# Designing a minibinder against 4a-hydroxytetrahydrobiopterin dehydratase from Jeotgalibacillus

Target: MMKLSNEQIEERLSTLINWEINEKGEIEKEFIFDSYLSGIDFSGKVGNEAENKAHHPEITIQFKKVIIRSKTHDSDGLTEKDFSLAHAVERLYDY

Starting binder: QPDDGITVRLLVPADRLRAVRFGRLADEPVEVTLEATARGRVFFRTVRVPGNAETFEENIREEARAFRAEVRRELRR

Co-folded model of the target and the binder:
């Protein structure tokens, strides 16, 4: 899987809602929930999706908040796998 | 996101997301569609939210909360 250029990264980000690049070069989004347990349930679904894609994000569970961070360590950067996961994660979020 | 048997999805065209992300729309309204699914029924609501990147999703969550409440009332009839 090839590392994306900065131009490609901006293109991929433009089709996502509120994903940003953090200081570690990961794509990152904070998801807000009405209850702690809704965040836990969401995190489990994200974990299942990560297993299906064989690509695993960092999942940080806080009170009524879950932060998803993704990077491709083998490429030392961002790849299509990161954005494919991000889109899947967005589809799992229940408004 | 209440455990009320209702799932709400956001439907937004990619060109609308780009407009919000690039920030030149500021407070200009963006039309988005909410889709609620419950008990095999599907409900839709179009809402207008400011095209401000910082508040876009928060405003959508507020609209979704109101929409979900309306769907709950409809399901009780």
């Amino acid at each position: 899987m090839m590392k994306l250029s900065n131009e490609q990264i901006e293109e991929r980000l433009s089709t996502l809602i509120n994903w940003e690049i953090n200081e570690k070069g990961e794509i990152e989004k904070e998801f807000i929930f009405d209850s702690y347990l809704s965040g836990i349930d969401f995190s489990g679904k994200v974990g299942n999706e990560a297993e299906n894609k064989a690509h695993h994000p960092e999942i940080t569970i806080q009170f009524k908040k879950v932060i998803i961070r993704s990077k491709t360590h083998d490429s030392d950067g961002l790849t299509e796998k990161d954005f494919s996961l991000a889109h899947a994660v967005e589809r799992l979020y229940d408004y | 996101q209440p455990d009320d048997g209702i799932t709400v999805r956001l439907l937004v065209p990619a060109d609308r997301l780009r407009a919000v992300r690039f920030g030149r729309l500021a407070d200009e309204p963006v039309e988005v569609t909410l889709e609620a699914t419950a008990r095999g029924r599907v409900f839709f609501r179009t809402v207008r939210v400011p095209g401000n990147a910082e508040t876009f999703e928060e405003n959508i969550r507020e609209e979704a909360r109101a929409f979900r409440a309306e769907v709950r009332r409809e399901l009780r009839r």

All structures and changes in binding described here are computed predictions rather than measurements.

## F56L+E57K

Both mutations lie in the binder's second helix. F56 grazes target I17, while E57 rests against target I17 and Y95, hydrogen-bonds to N18 and Y95, and forms a salt bridge with K29. What are they likely to do to binding?

Prediction: Greatly diminish it, leaving no reliable bound pose. Lysine would face target K29 with a like charge, a plausible cause, though F56L may contribute. The starting design remains the running best.

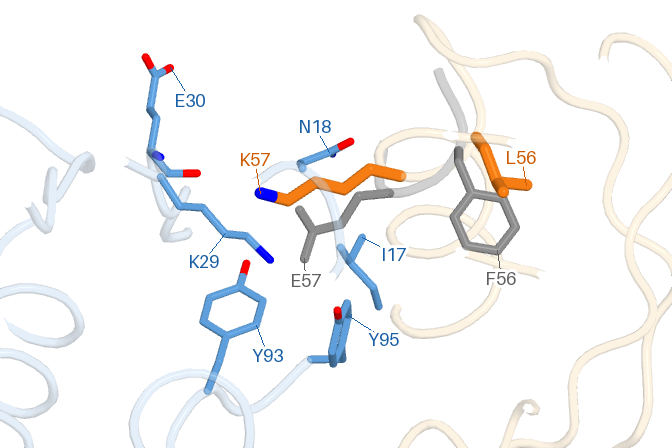
E57K and F56L laid onto the earlier pose near target I17, K29 and Y95, with old side chains gray, new ones orange and target residues blue. Throughout, dashed lines are the polar contacts of just the one model drawn; the description keeps to bonds found in a majority of the models.

## R18Y+R61W

Binder R18, in the first helix, touches and hydrogen-bonds to target S14. R61, in the second, lies against target I32 and Y95. Is binding preserved in this mutant?

Prediction: No, it is sharply reduced, and the binder cannot be placed with confidence. Rigid rings may fit poorly where flexible arginines lay.

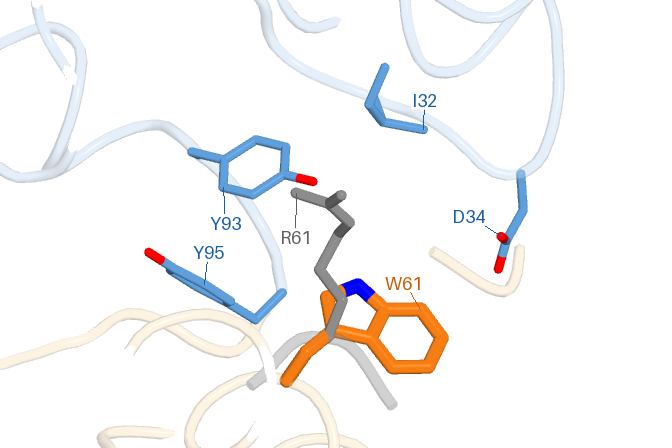
R61W beside target I32, D34, Y93 and Y95.

## F22Y+E57L

Binder F22, in the first helix, leans on target S14, and E57 bonds to target N18, K29 and Y95. What is the likely effect of changing both?

Prediction: A large loss in binding, with no dependable pose. Leucine cannot make glutamate's polar bonds, which seems more consequential than a hydroxyl added to F22.

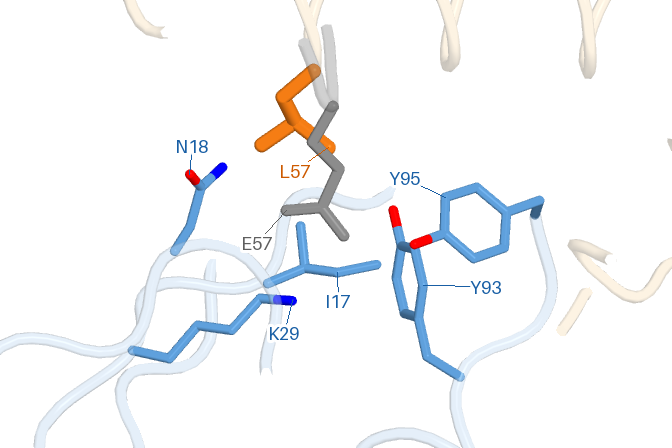
E57L laid onto the earlier pose near target N18, K29 and Y95.

## L10I+L17V

Binder L10, on the first strand, touches target Y95. L17, in the first helix, sits against target T15 and I17. Is this pair enhancing, neutral or detrimental for affinity?

Prediction: Strongly detrimental, with no convincing complex. Both replacements stay hydrophobic but branch closer to the backbone, so shape may matter as well as greasiness.

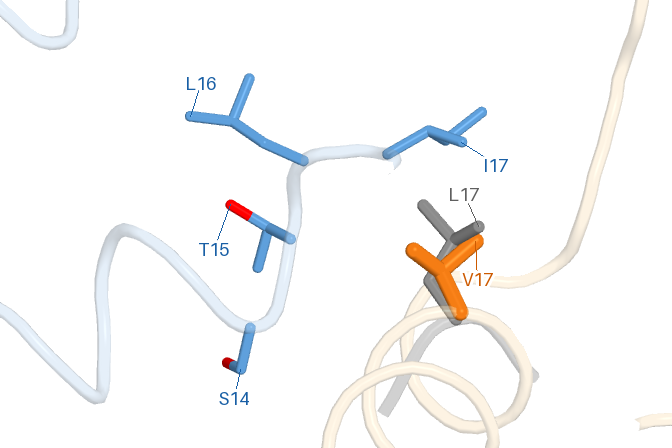
L17V laid onto the earlier pose near target T15, L16 and I17.

## P2F+R61S

Binder P2, in the N-terminal loop, just brushes target D34, and R61 covers target I32 and Y95. Does this mutant outperform the running best at binding?

Prediction: No, it falls far short, and its placement is uncertain. Serine is probably too short to replace arginine's packing, although P2F could share the blame.

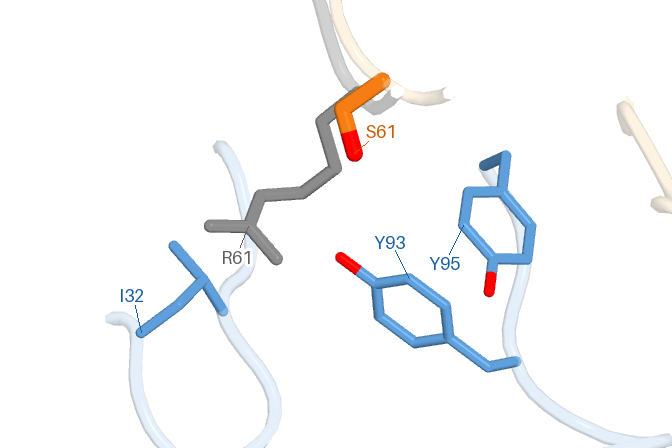
R61S beside target I32, Y93 and Y95.

## E57K+R68E

In the binder's second helix, E57 forms a salt bridge with target K29, and R68 forms one with target D94. If both charges are reversed, what happens to binding?

Prediction: It decreases steeply, and no trustworthy pose emerges. Two attractions would become repulsions, the likeliest explanation.

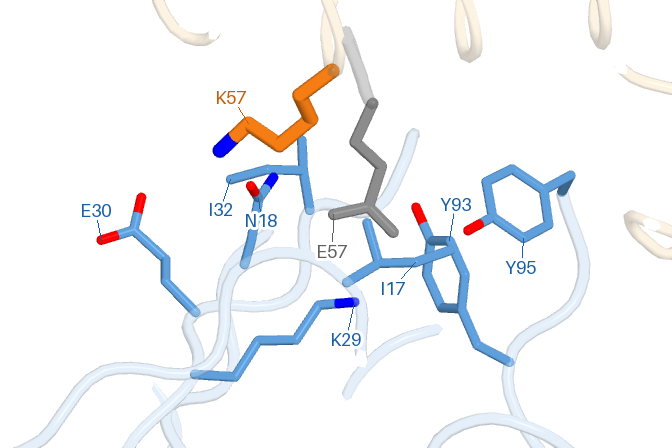
E57K laid onto the earlier pose near target N18, K29 and Y95.

## E57L+R61I

Binder E57 and R61 sit one helical turn apart, both touching target Y95, and E57 also bonds to target N18 and K29. What are two hydrophobic replacements likely to do to binding?

Prediction: Weaken it greatly, with no settled pose. Hydrophobic contact alone seems a poor substitute for polar bonds and a long side chain.

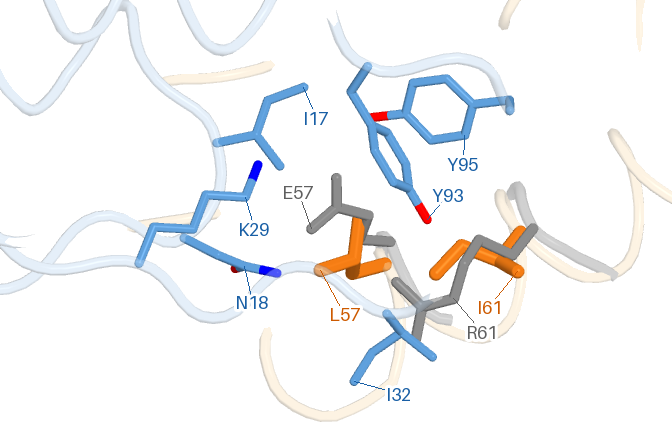
E57L and R61I laid onto the earlier pose near target K29, I32 and Y95.

## Q1R+R21N

Binder Q1, at the N-terminus, hydrogen-bonds to target I32, D34, S38, Y93 and D94. R21, in the first helix, forms salt bridges with target E10 and E20, bonds to the W19 backbone and touches L13 and S14. Is binding preserved in this mutant?

Prediction: Preserved and improved. R1 forms a salt bridge with target D34 and bonds to the Y95 backbone. N21 touches target S14 and bonds to the backbone of S14 and L16, while binder R18 exchanges its S14 hydrogen bond for contact with target T15. A short amide may suit this exposed backbone, but neither mutation is tested alone. Both carry forward in the new running best.

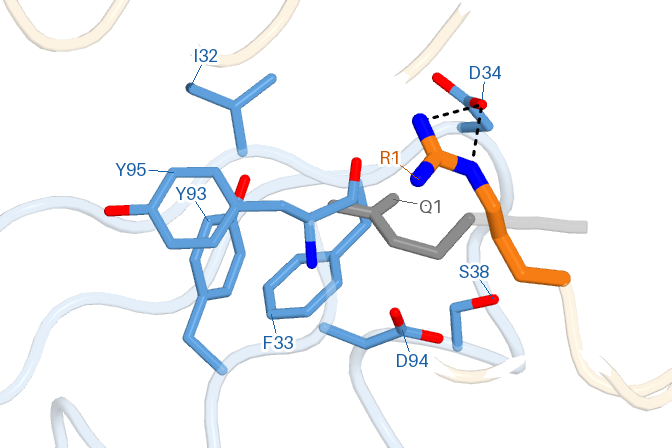
Q1R among target I32, D34, Y93, D94 and Y95.

## V8A+E57I

Binder V8, on the first strand, makes backbone hydrogen bonds to target D94 and Y95 and nestles against Y95. E57 bonds to Y95 too, as well as target N18 and K29. What is the likely effect of this pair?

Prediction: A large loss in binding, without a credible pose. Alanine offers less packing and isoleucine no polar group, so both could loosen the hold on the target's C-terminus.

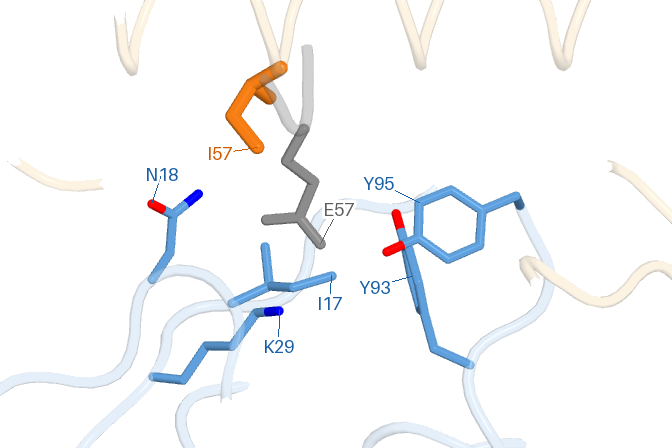
E57I laid onto the earlier pose near target N18, K29 and Y95.

## V8L+E57L

Binder V8 and E57 both contact target Y95, and E57 supplies the salt bridge to target K29. Are leucines at both positions enhancing, neutral or detrimental for affinity?

Prediction: Severely detrimental, and the complex is again poorly defined. Every mutant lacking E57 has fared this way, so little can be inferred about V8L itself.

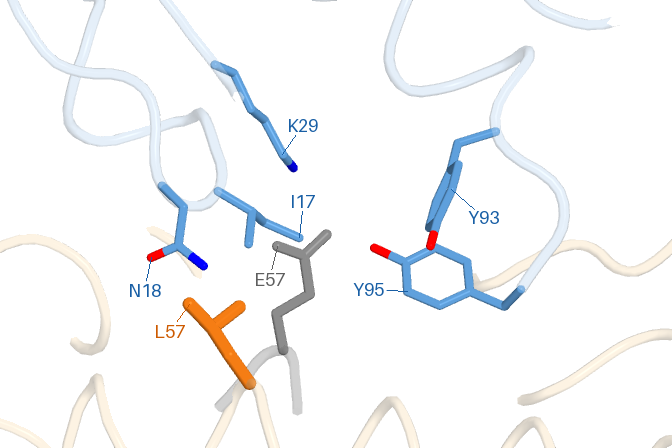
E57L laid onto the earlier pose near target I17, K29 and Y95.

## I6L+L17Y

Binder I6, in the N-terminal loop, grazes target D94. L17 now lies against target T15, L16 and I17. Does this mutant outperform the running best at binding?

Prediction: No, it underperforms. L6 and Y17 keep those contacts, but binder R18 loses a salt bridge to target E11 and its contact with T15, and N21 stops packing against target S14. The larger ring may nudge the first helix out of place.

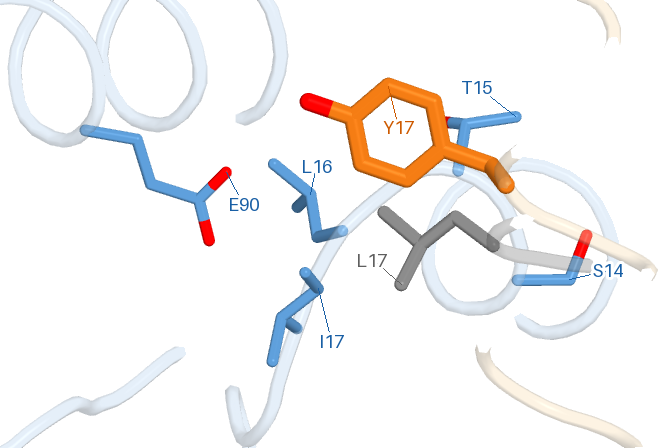
L17Y beside target S14, T15, L16 and I17.

## P2N+R9N

Binder P2 now skims target S38. R9, on the first strand, hydrogen-bonds to the backbone of target R91 but sits near the like charge of K45. With asparagine at both positions, what happens to binding?

Prediction: It drops sharply, and no clear pose remains. Any relief from repulsion may be outweighed by the shorter side chain failing to reach target R91, though P2N could also matter.

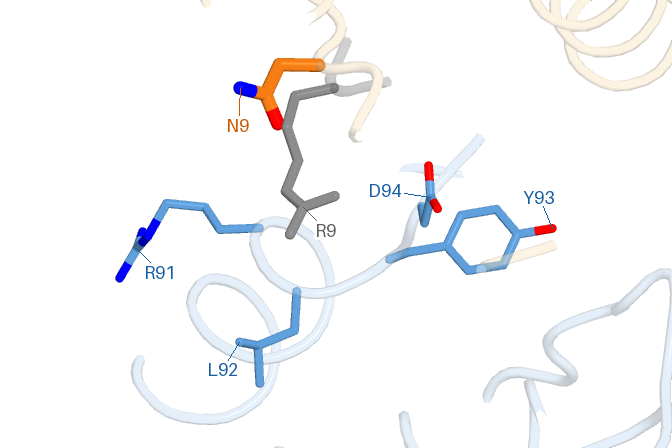
R9N laid onto the earlier pose near target R91, L92, Y93 and D94.

## L10F+F22W

Binder L10 rests on target Y95, and F22 on target S14. What are larger side chains here likely to do to binding?

Prediction: Diminish it. Both rings keep those partners, and binder R1 and R18 gain contacts with target D34 and S14, respectively. However, binder V8 stops packing against Y95, and E57 comes near the negative charge of target E90. The extra bulk may disturb the fit around Y95.

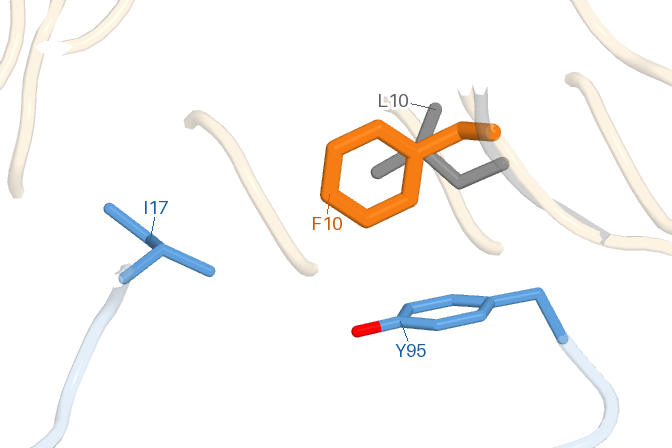
L10F beside target I17 and Y95.

## P2V+R61L

Binder P2 has only glancing contact with target S38, while R61 lies against target Y95. Is binding preserved in this mutant?

Prediction: No, it is much reduced, with no reliable placement. Aromatic, small and aliphatic replacements for R61 have all accompanied large losses, suggesting that arginine's long, charged side chain matters.

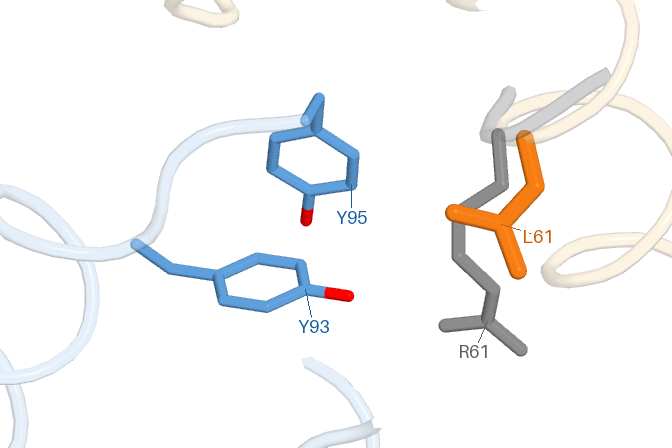
R61L laid onto the earlier pose near target Y93 and Y95.

## R9Y+L17E

Binder R9 bonds to the backbone of target R91, and L17 covers target T15, L16 and I17. What is the likely effect of this pair?

Prediction: A large loss in binding. Y9 lies along target L92, Y93 and D94, and binder R1 and R68 gain hydrogen bonds, but E17 makes no lasting contact. Binder R18 also loses its E11 salt bridge and S14 packing, and V8 its packing against target Y95. A charge probably suits the hydrophobic patch around target I17 poorly.

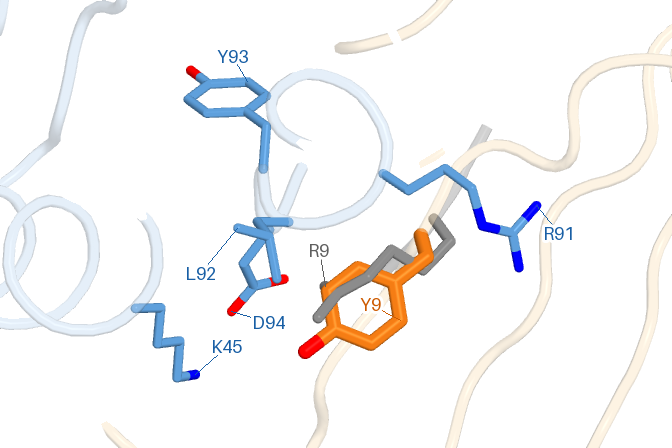
R9Y near target K45, R91, L92, Y93 and D94.

## P2M+F22S

Binder P2 hardly reaches target S38, and F22 leans on target S14. Is this pair enhancing, neutral or detrimental for affinity?

Prediction: Enhancing. Neither new residue touches the target consistently, so direct contacts do not explain the gain. Binder A14 now meets target T15, and R18 makes a backbone-to-backbone hydrogen bond with target S14, while R1 loses its bond to Y95. Removing the ring may let the first helix settle closer, though P2M's share is unknown. Both mutations join Q1R+R21N in the running best.

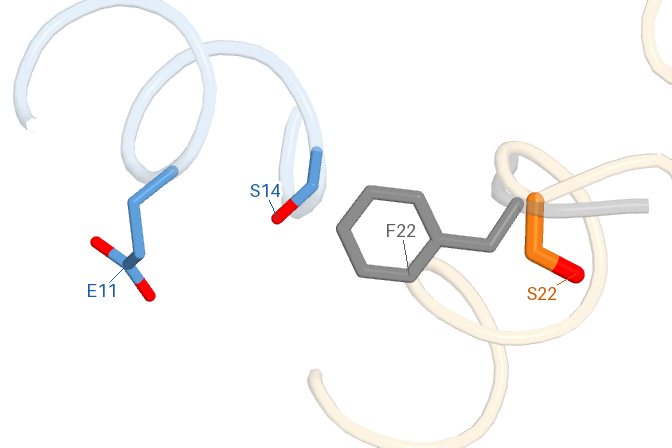
F22S near target E11 and S14.

## T7S+L17N

Binder T7, on the first strand, presses against target D94, and L17 against target T15 and I17. Does this mutant outperform the running best at binding?

Prediction: No, it underperforms by a wide margin. S7 only brushes target D94, N17 only brushes S14 and T15, and binder A14 loses its contact with T15. Smaller, more polar side chains appear to leave both patches poorly filled.

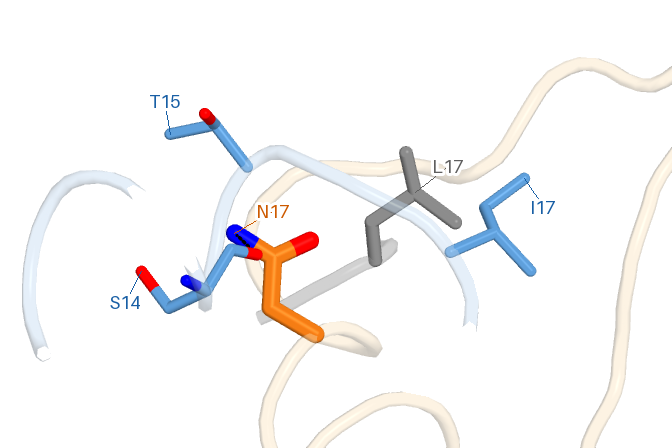
L17N beside target S14, T15 and I17.

## V8I+N21D

Binder V8 holds target D94 and Y95 through its backbone and packs against Y95. N21 hydrogen-bonds to the backbone of target S14 and L16. With both changed, what happens to binding?

Prediction: It decreases greatly, and the pose becomes uncertain. Aspartate cannot donate hydrogen bonds to backbone carbonyls as asparagine can, a plausible cause, although isoleucine might also crowd target Y95.

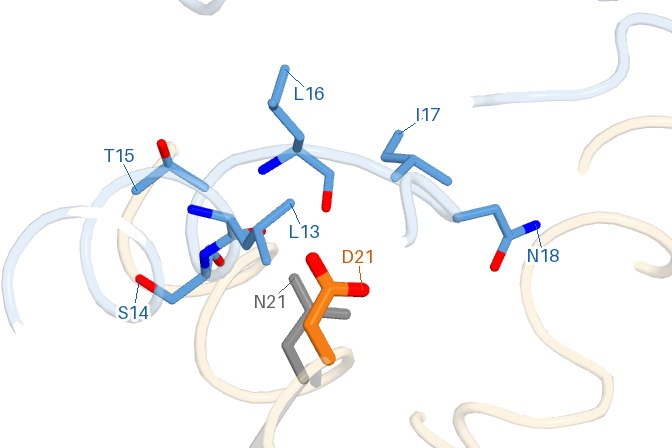
N21D laid onto the earlier pose near target S14, T15 and L16.

## The best design and what the target wants

The best design is Q1R+P2M+R21N+F22S, predicted to bind far better than the start, with a confidently modelled interface.

Final binder: RMDDGITVRLLVPADRLRAVNSGRLADEPVEVTLEATARGRVFFRTVRVPGNAETFEENIREEARAFRAEVRRELRR

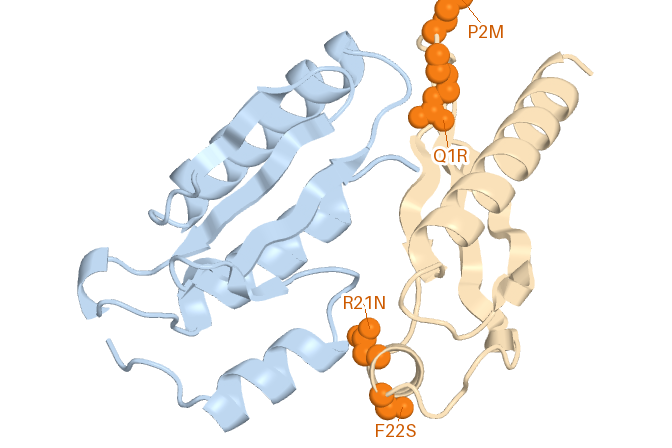
The whole final complex, with the target pale blue, the binder pale orange and side chains that differ from the start as orange spheres.

The predictions favor a binder that surrounds the target's C-terminal Y95. Binder V8 pairs with its backbone, and V8, L10, E57, I60, R61 and A64 enclose the residue. Position 57 appears to need glutamate for its bonds to target N18, K29 and Y95, and position 61 a long arginine lying across target I32, Y93 and Y95. Beside them, binder T7 packs against target D94 and R68 supplies an opposite charge.

At the second patch, target S14 to I17, the predictions favor hydrophobic contact from binder A14, L17 and F56, an amide at 21 for the target backbone, and R18 reaching target E11. Position 22 can be small and need not touch the target.

They disfavor reversing the salt bridges, replacing E57, R61 or R9, resizing V8 or L10, putting polar or differently shaped residues at 17, and placing an acid at 21. Because every mutant changes two positions, these preferences are inferences from pairs, best supported at 17, 57 and 61, where several replacements point the same way.